Tuning a minibinder against a snake Sushi domain protein

The target is a Sushi domain-containing protein from Colubroidea, a large group of snakes. The site spans short strands and loops, mixing acidic side chains with aromatic and aliphatic patches.

The target sequence, which may be only part of the protein: MDFPLCISVRGKNCSGPPRTENGDITTLSEKLYRSGSSVEFRCQTYYAMEGQNRSFCDNGTWTKVPICLDPCVISRTELESQKIDVKDEIDVPENIFIQRGHSIELTCKTGYVLEAYSSQSAFVIQCDGTPSVIPKCKGDFKRLIL

The starting minibinder, 73 residues long: DAYYYDDDGNRYLMQPQSNGSIRFWYYDRDRDEYRLFFSFRRENQEEYLYRKDGYLYYRDYQNRRTYRFRRIQ

Predicted complex (target, then binder):
């Protein structure tokens, strides 16, 4: 049987704010919280939140905290080795973070095309919680002939 | 801890944490309190959060936006 939790407005205080990995509460912390009060979480930059962003103090016990999901990480060095640039970006950091549920536009370097679609050089990588698969670029045979 | 302004005069507080992360708070005038603006792990901070010519910059590559802050003495 599933039903919503009720939050007691009368009850024991909760000590300290609850914590979640890679996230922070959005207000300065207090030592004690009254029953019925709450704190709001925000994940660190690029971490996506799963679950409810508030935890309530219910008679001395905090309700469930959200989870901050890991971003995808792409190495600039790896992209360079595979002849890939980030589309429309010149100054790219070594570690490129992409939030879960977001995407990044990539392109083969000038003179290269996708191995799988030799008429195409641009592509998009989605961050969905699985390891990102970076397609390979190859030299454009039209350029090599000429 | 250190205090900053942006170009519009909004006030911010930078709060390094013992675990190596940094919390960056903005002052919410309507609530008269600091509220979390963002927080970031230090592992690659220098590529995203850097100092130049007396300013602090935060570069958000995903949204193609750069924030500039100046320190308050």
């Amino acid at each position: 049987m599933d039903f919503p939790l009720c939050i007691s407005v009368r009850g024991k205080n909760c000590s300290g704010p609850p914590r979640t990995e890679n996230g922070d509460i959005t207000t300065l912390s207090e030592k004690l919280y009254r029953s019925g009060s709450s704190v709001e979480f925000r994940c660190q930059t690029y971490y996506a939140m799963e679950g409810q962003n508030r935890s309530f103090c219910d008679n001395g016990t905090w309700t469930k905290v959200p989870i901050c999901l890991d971003p995808c990480v792409i190495s600039r060095t790896e992209l360079e080795s595979q002849k890939i640039d980030v589309k429309d970006e010149i100054d790219v950091p070594e570690n490129i973070f992409i939030q879960r549920g977001h995407s990044i536009e990539l392109t083969c370097k000038t003179g290269y095309v996708l191995e799988a679609y030799s008429s195409q050089s641009a592509f998009v990588i989605q961050c969905d919680g699985t390891p990102s698969v970076i397609p390979k670029c190859k030299g454009d045979f039209k350029r090599l002939i000429l | 801890d250190a205090y900053y302004y942006d170009d519009d005069g909004n006030r911010y507080l930078m709060q390094p944490q013992s675990n190596g992360s940094i919390r960056f708070w903005y002052y919410d005038r309507d609530r008269d309190e600091y509220r979390l603006f963002f927080s970031f792990r230090r592992e690659n901070q220098e590529e995203y959060l850097y100092r130049k010519d007396g300013y602090l910059y935060y570069r958000d590559y995903q949204n193609r936006r750069t924030y500039r802050f100046r320190r308050i003495q």

Every structure and binding effect here is computed, not measured. Each mutant is built on the baseline, the best design so far, and its mutations carry forward only if it becomes the new baseline. Mutations are always in the binder.

Arg23→Trp + Asp60→Tyr is predicted to weaken binding sharply. Arg23, on strand 3, forms a salt bridge with target Asp24, while loop residue Asp60 only grazes target Tyr46. The mutant cannot be placed reliably, so blaming the lost charge pair is an inference.

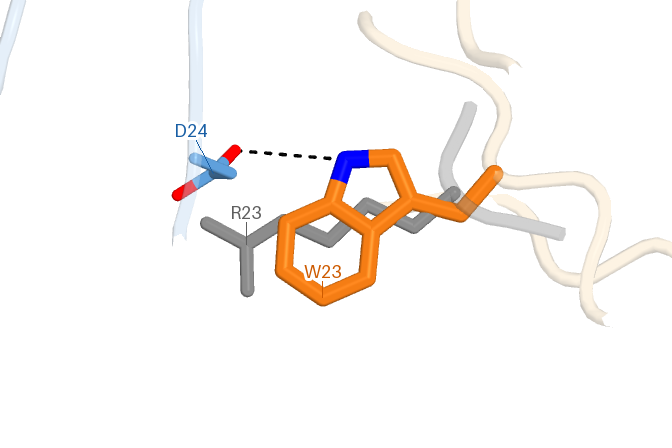
Arg23→Trp beside target Asp24, with the old side chain gray, the new one orange and the target blue. Throughout, dashed lines are the polar contacts of just the one model drawn; the text goes by what most predictions agree on, which may be fewer bonds.

With Phe40→Leu + Tyr58→Val, the modelled interface deteriorates severely, leaving no dependable binding geometry. Both rings, on strands 4 and 6, merely brush target Thr45, so contacts explain little. Shrinking them may disturb the binder's own packing.

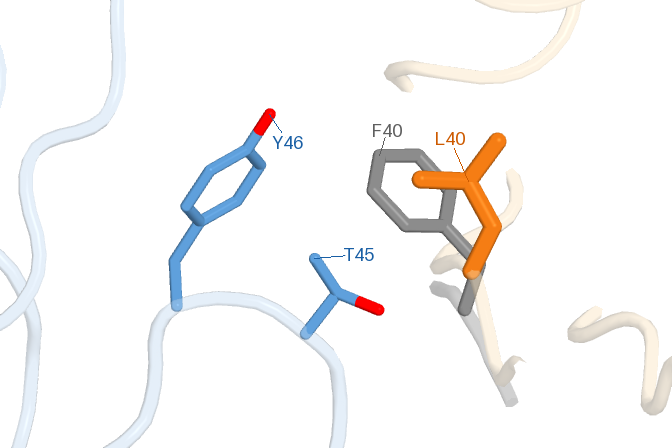
Phe40→Leu near target Thr45 and Tyr46.

Arg41→Ala is predicted to strengthen binding and becomes the baseline. This loop arginine skims target Asn22 and Gln44, and alanine skims only Gln44. No new contact accounts for the gain, though a long, charged side chain without a partner may be a burden here.

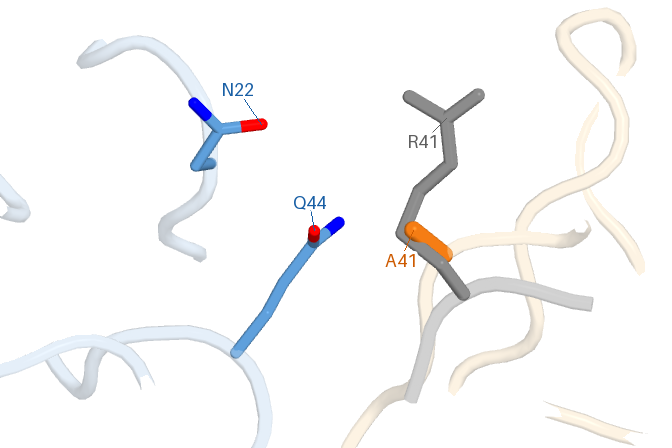
Arg41→Ala near target Asn22 and Gln44.

The modelled interface deteriorates with Ala41→Val + Glu43→Leu. Valine makes only glancing contact with target Gln44 and Tyr47, and position 43, in the helix, loses its light touch on Tyr47. Binder Asn44 also comes off target Phe97, suggesting that the helix shifts.

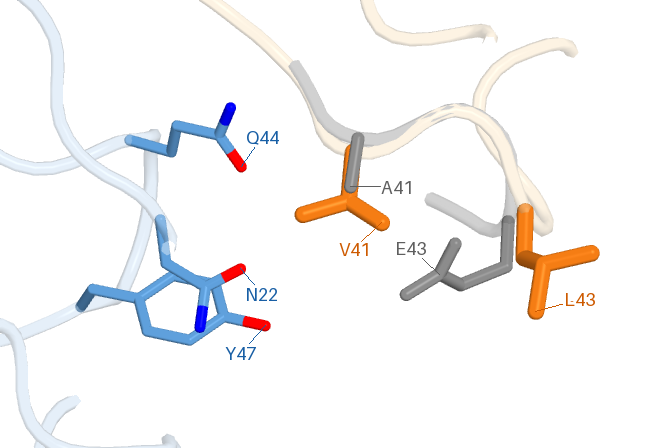
Ala41→Val + Glu43→Leu with target Asn22, Gln44 and Tyr47.

Ser39→His + Gln62→Ser is predicted to weaken binding. On strand 4, histidine rests against target Gln44 and keeps the backbone pairing with Thr45, but gives up serine's hydrogen bond to Asp24. Loop position 62 trades a hydrogen bond to target His102 for one to the Gln99 backbone, plus packing against Ile98 and His102. The new contacts apparently fail to cover the losses.

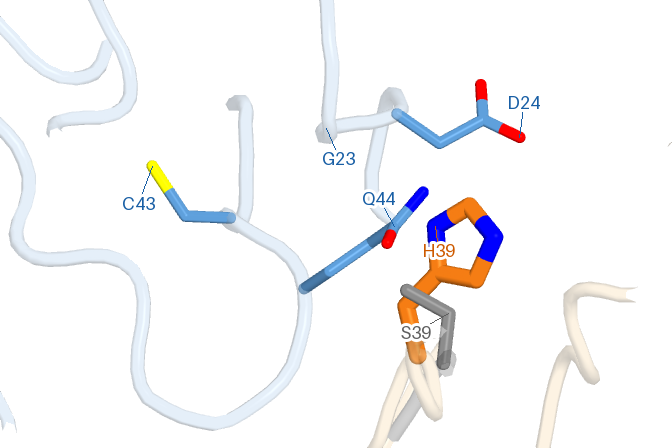
Ser39→His among target Asp24, Cys43 and Gln44.

Phe40→Ile + Tyr61→Asp makes the modelled interface deteriorate badly. In this baseline Phe40 lies against target Thr45, which isoleucine scarcely reaches. Aspartate removes the loop tyrosine's contact with target Pro93 and may be repelled by the acidic target loop nearby.

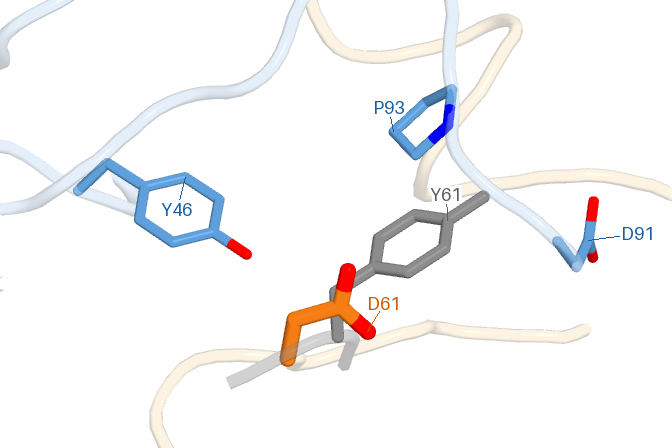
Tyr61→Asp near target Tyr46, Asp91 and Pro93.

For Trp25→Phe + Arg59→Tyr, the prediction is weaker binding. The smaller ring on strand 3 keeps target Thr27 and Leu28 but loses Thr26. On strand 6, tyrosine forfeits the salt bridge to target Asp91 and finds no lasting partner, plausibly the greater cost.

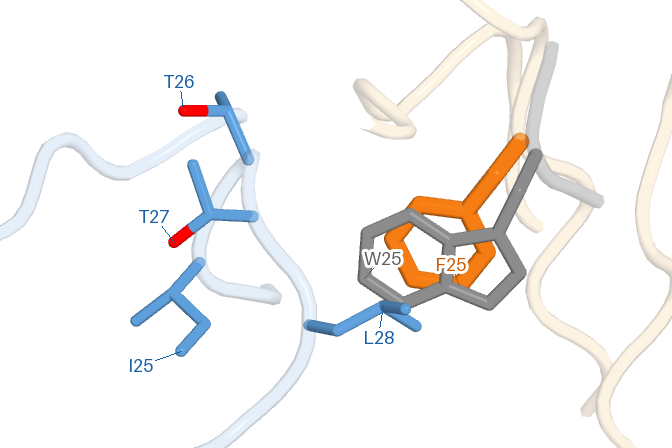
Trp25→Phe beside target Thr26, Thr27 and Leu28.

Leu36→Phe + Ser39→Gln is predicted to weaken binding greatly, and the mutant has no trustworthy placement. Both original residues belong to strand 4 and pair backbone to backbone with the target, at Thr26 and Thr45 respectively. Bulkier side chains may prevent that close approach.

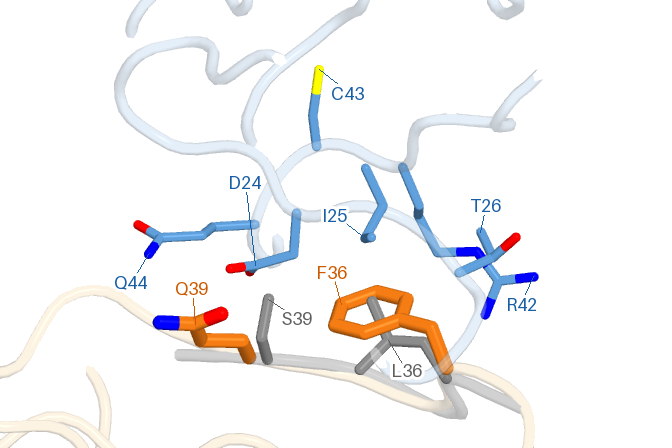
Leu36→Phe + Ser39→Gln, overlaid on the baseline pose, with target Asp24, Thr26, Arg42 and Gln44.

Asn44→Gln + Glu47→Gln leaves the modelled interface essentially unchanged. In the helix, Gln44 stays against target Phe97 and adds a hydrogen bond to the Thr45 backbone, while Gln47 bonds to the backbone of target Asn95 instead of Glu94. Binder Arg59 loses its salt bridge to target Asp91, perhaps cancelling any gain. The baseline stands.

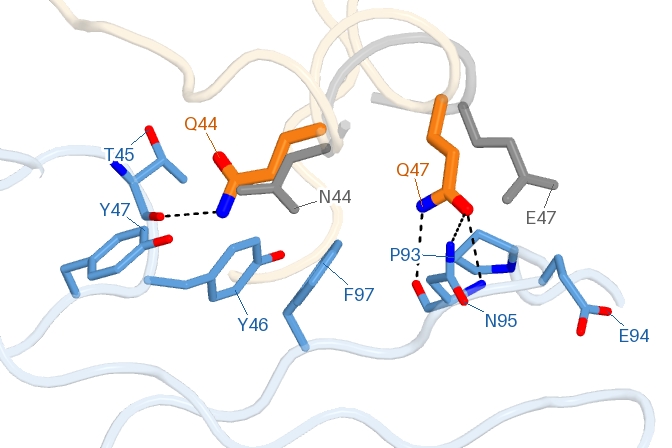
Asn44→Gln + Glu47→Gln with target Thr45, Glu94, Asn95 and Phe97.

Tyr61→Lys is predicted to weaken binding. The ring had rested on target Pro93, whereas lysine makes no stable contact. Aromatic faces stack well against proline, and this single mutation suggests that the pairing matters.

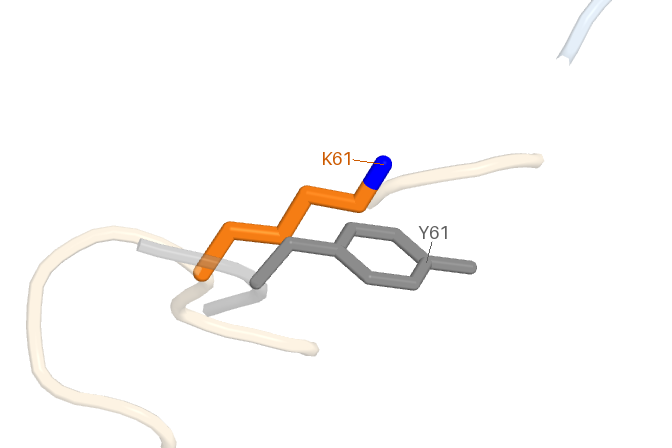
Tyr61→Lys, with the old binder overlaid on the new pose and no target residue close enough to draw.

With Trp25→Tyr + Asn44→Met, the modelled interface improves, and both mutations enter the baseline. Tyr25 keeps only target Leu28, but Met44 reaches beyond target Phe97 to Tyr46 and Tyr47. A flexible, nonpolar side chain suits that aromatic cluster and may explain the gain, although neither mutation is tested alone.

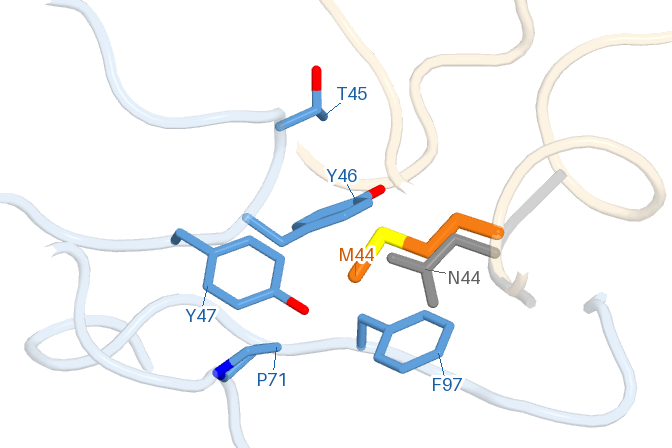
Asn44→Met among target Tyr46, Tyr47, Pro71 and Phe97.

Ser39→Gln + Tyr48→Phe is predicted to weaken binding severely. Glutamine bonds to the backbone of target Arg42 but loses the hydrogen bond to Asp24, as histidine did. In the helix, phenylalanine retains target Tyr46 and Phe97 while losing Pro93 and tyrosine's hydrogen bonds to the target backbone. Either change could contribute.

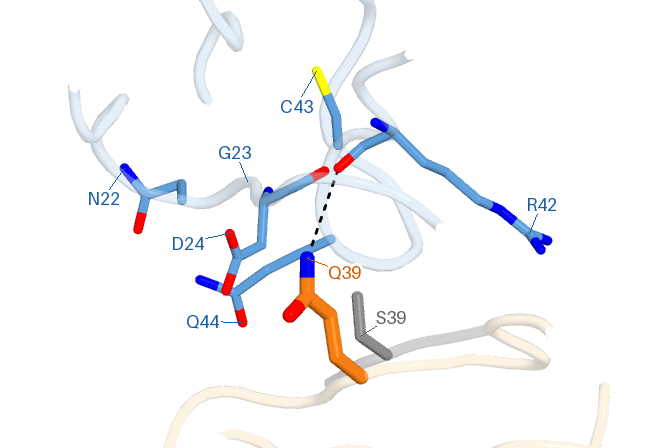
Ser39→Gln near target Asp24, Arg42 and Gln44.

The modelled interface improves with Glu47→Asp + Arg59→Lys, making this the baseline. The shorter aspartate stays against target Pro93 and Asn95, and now bonds to the Glu94 backbone and the Asn95 side chain. Lysine preserves the salt bridge to target Asp91, and binder Leu13 gains contact with target Leu28. Together, the mutations seem to refine the fit while conserving charge.

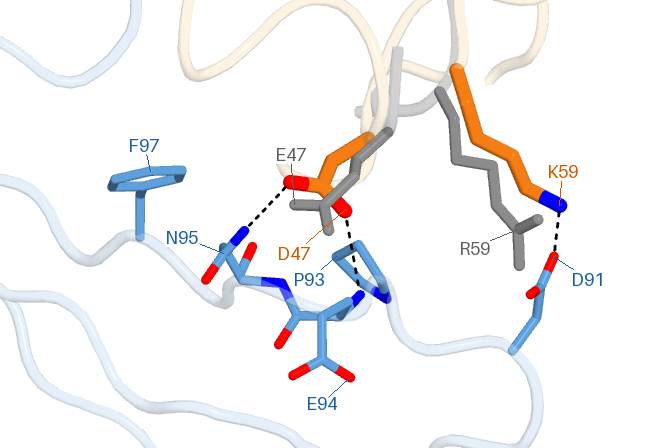
Glu47→Asp + Arg59→Lys with target Asp91, Pro93, Glu94 and Asn95.

Met44→Trp + Arg64→His is predicted to weaken binding sharply. Tryptophan touches target Tyr47 and Phe97 but loses Tyr46, perhaps because it is too bulky and rigid for the cluster. On strand 7, the mostly neutral histidine replaces a salt bridge to target Glu89 with a hydrogen bond and packing.

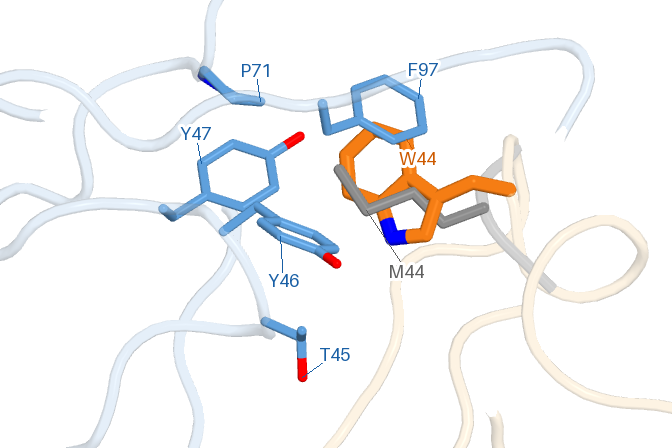
Met44→Trp among target Tyr46, Tyr47, Pro71 and Phe97.

Under Tyr25→Lys + Ser39→Pro, the modelled interface deteriorates drastically, and the binder's position becomes uncertain. Lysine removes the ring that lay on target Leu28. Proline has neither a hydroxyl for target Asp24 nor a backbone NH, so it probably disrupts the strand's pairing with target Thr45.

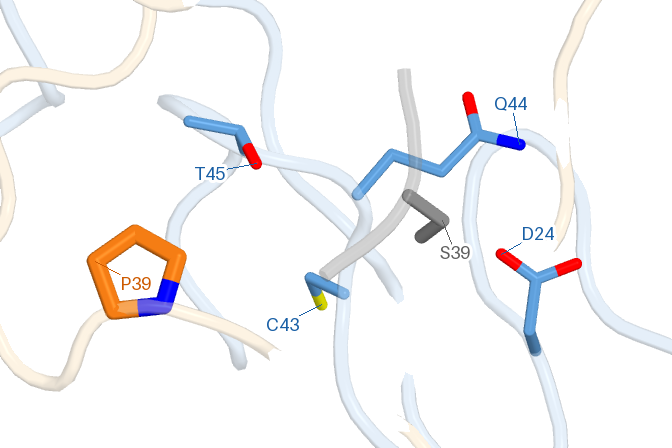
Ser39→Pro, overlaid on the baseline pose, with target Asp24, Gln44 and Thr45.

Phe40→Leu + Tyr61→Trp leaves predicted binding about level and is not kept. Leucine maintains contact with target Thr45, and tryptophan still covers target Pro93, exchanging Val92 for Asp91. Since leucine is tolerated here, the earlier Phe40→Leu + Tyr58→Val result may owe more to the valine, though the backgrounds differ.

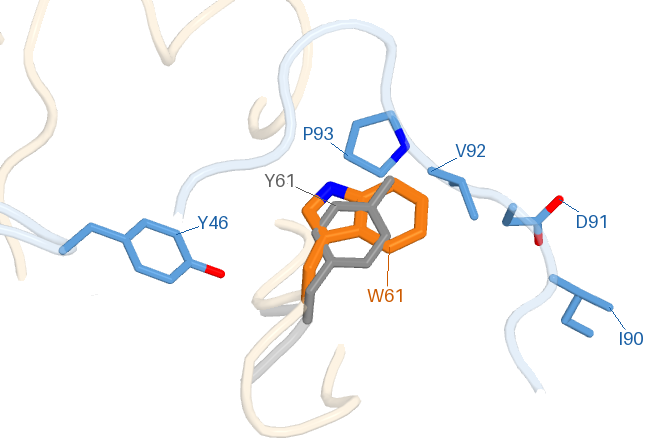
Tyr61→Trp beside target Asp91, Val92 and Pro93.

With Tyr48→Asn, the modelled interface holds steady, and the baseline stays. Asparagine gives up packing against target Tyr46, Pro93 and Phe97, along with a bond to the Asn95 backbone. It instead hydrogen-bonds to target Tyr46, while binder Met44 gains target Pro71. The contacts do not fully explain why losing so much costs so little.

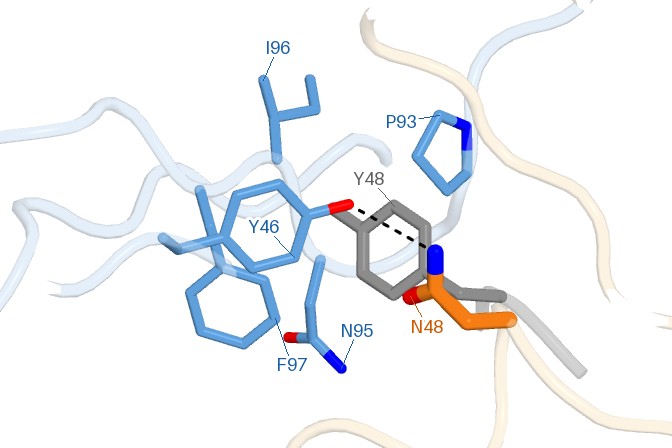
Tyr48→Asn among target Tyr46, Pro93, Asn95 and Phe97.

The best design overall carries Trp25→Tyr + Arg41→Ala + Asn44→Met + Glu47→Asp + Arg59→Lys. Its interface is modelled with confidence and is greatly improved over the start.

Its sequence: DAYYYDDDGNRYLMQPQSNGSIRFYYYDRDRDEYRLFFSFAREMQEDYLYRKDGYLYYKDYQNRRTYRFRRIQ

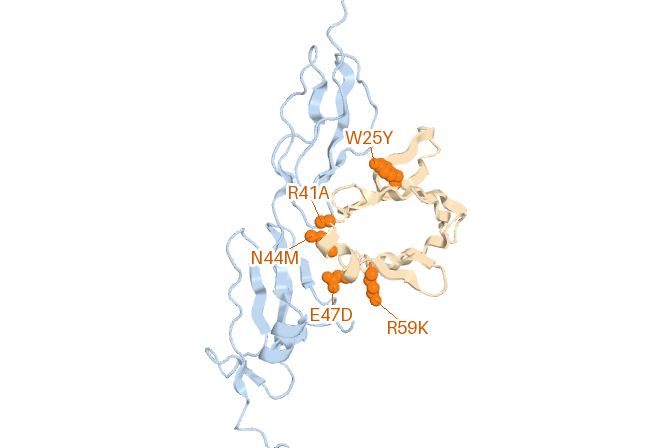
The final complex, with the target pale blue, the binder pale orange and the side chains that differ from the start as orange spheres.

The predictions favor a binder whose strand 4 lies close to the target, with the backbone of Leu36, Phe37 and Ser39 bonding to target Thr26, Arg42 and Thr45. Position 39 appears to need a small hydrogen-bonding side chain for target Asp24: every mutant replacing the serine fares worse, though each carries a second mutation. Positive charges at binder positions 23, 59 and 64 complement target Asp24, Asp91 and Glu89, respectively.

They also favor alanine at binder position 41, flexible methionine at 44 against the target's aromatic cluster, and aspartate at 47 beside target Asn95. Binder position 61 suits an aromatic ring over target Pro93, and tyrosine at 25 covers target Leu28, while positions 40 and 48 allow some latitude. The changes to avoid are bulk or proline at 39, a charge at 61, loss of the salt-bridging charges and, more tentatively, tryptophan at 44 or valine at 58.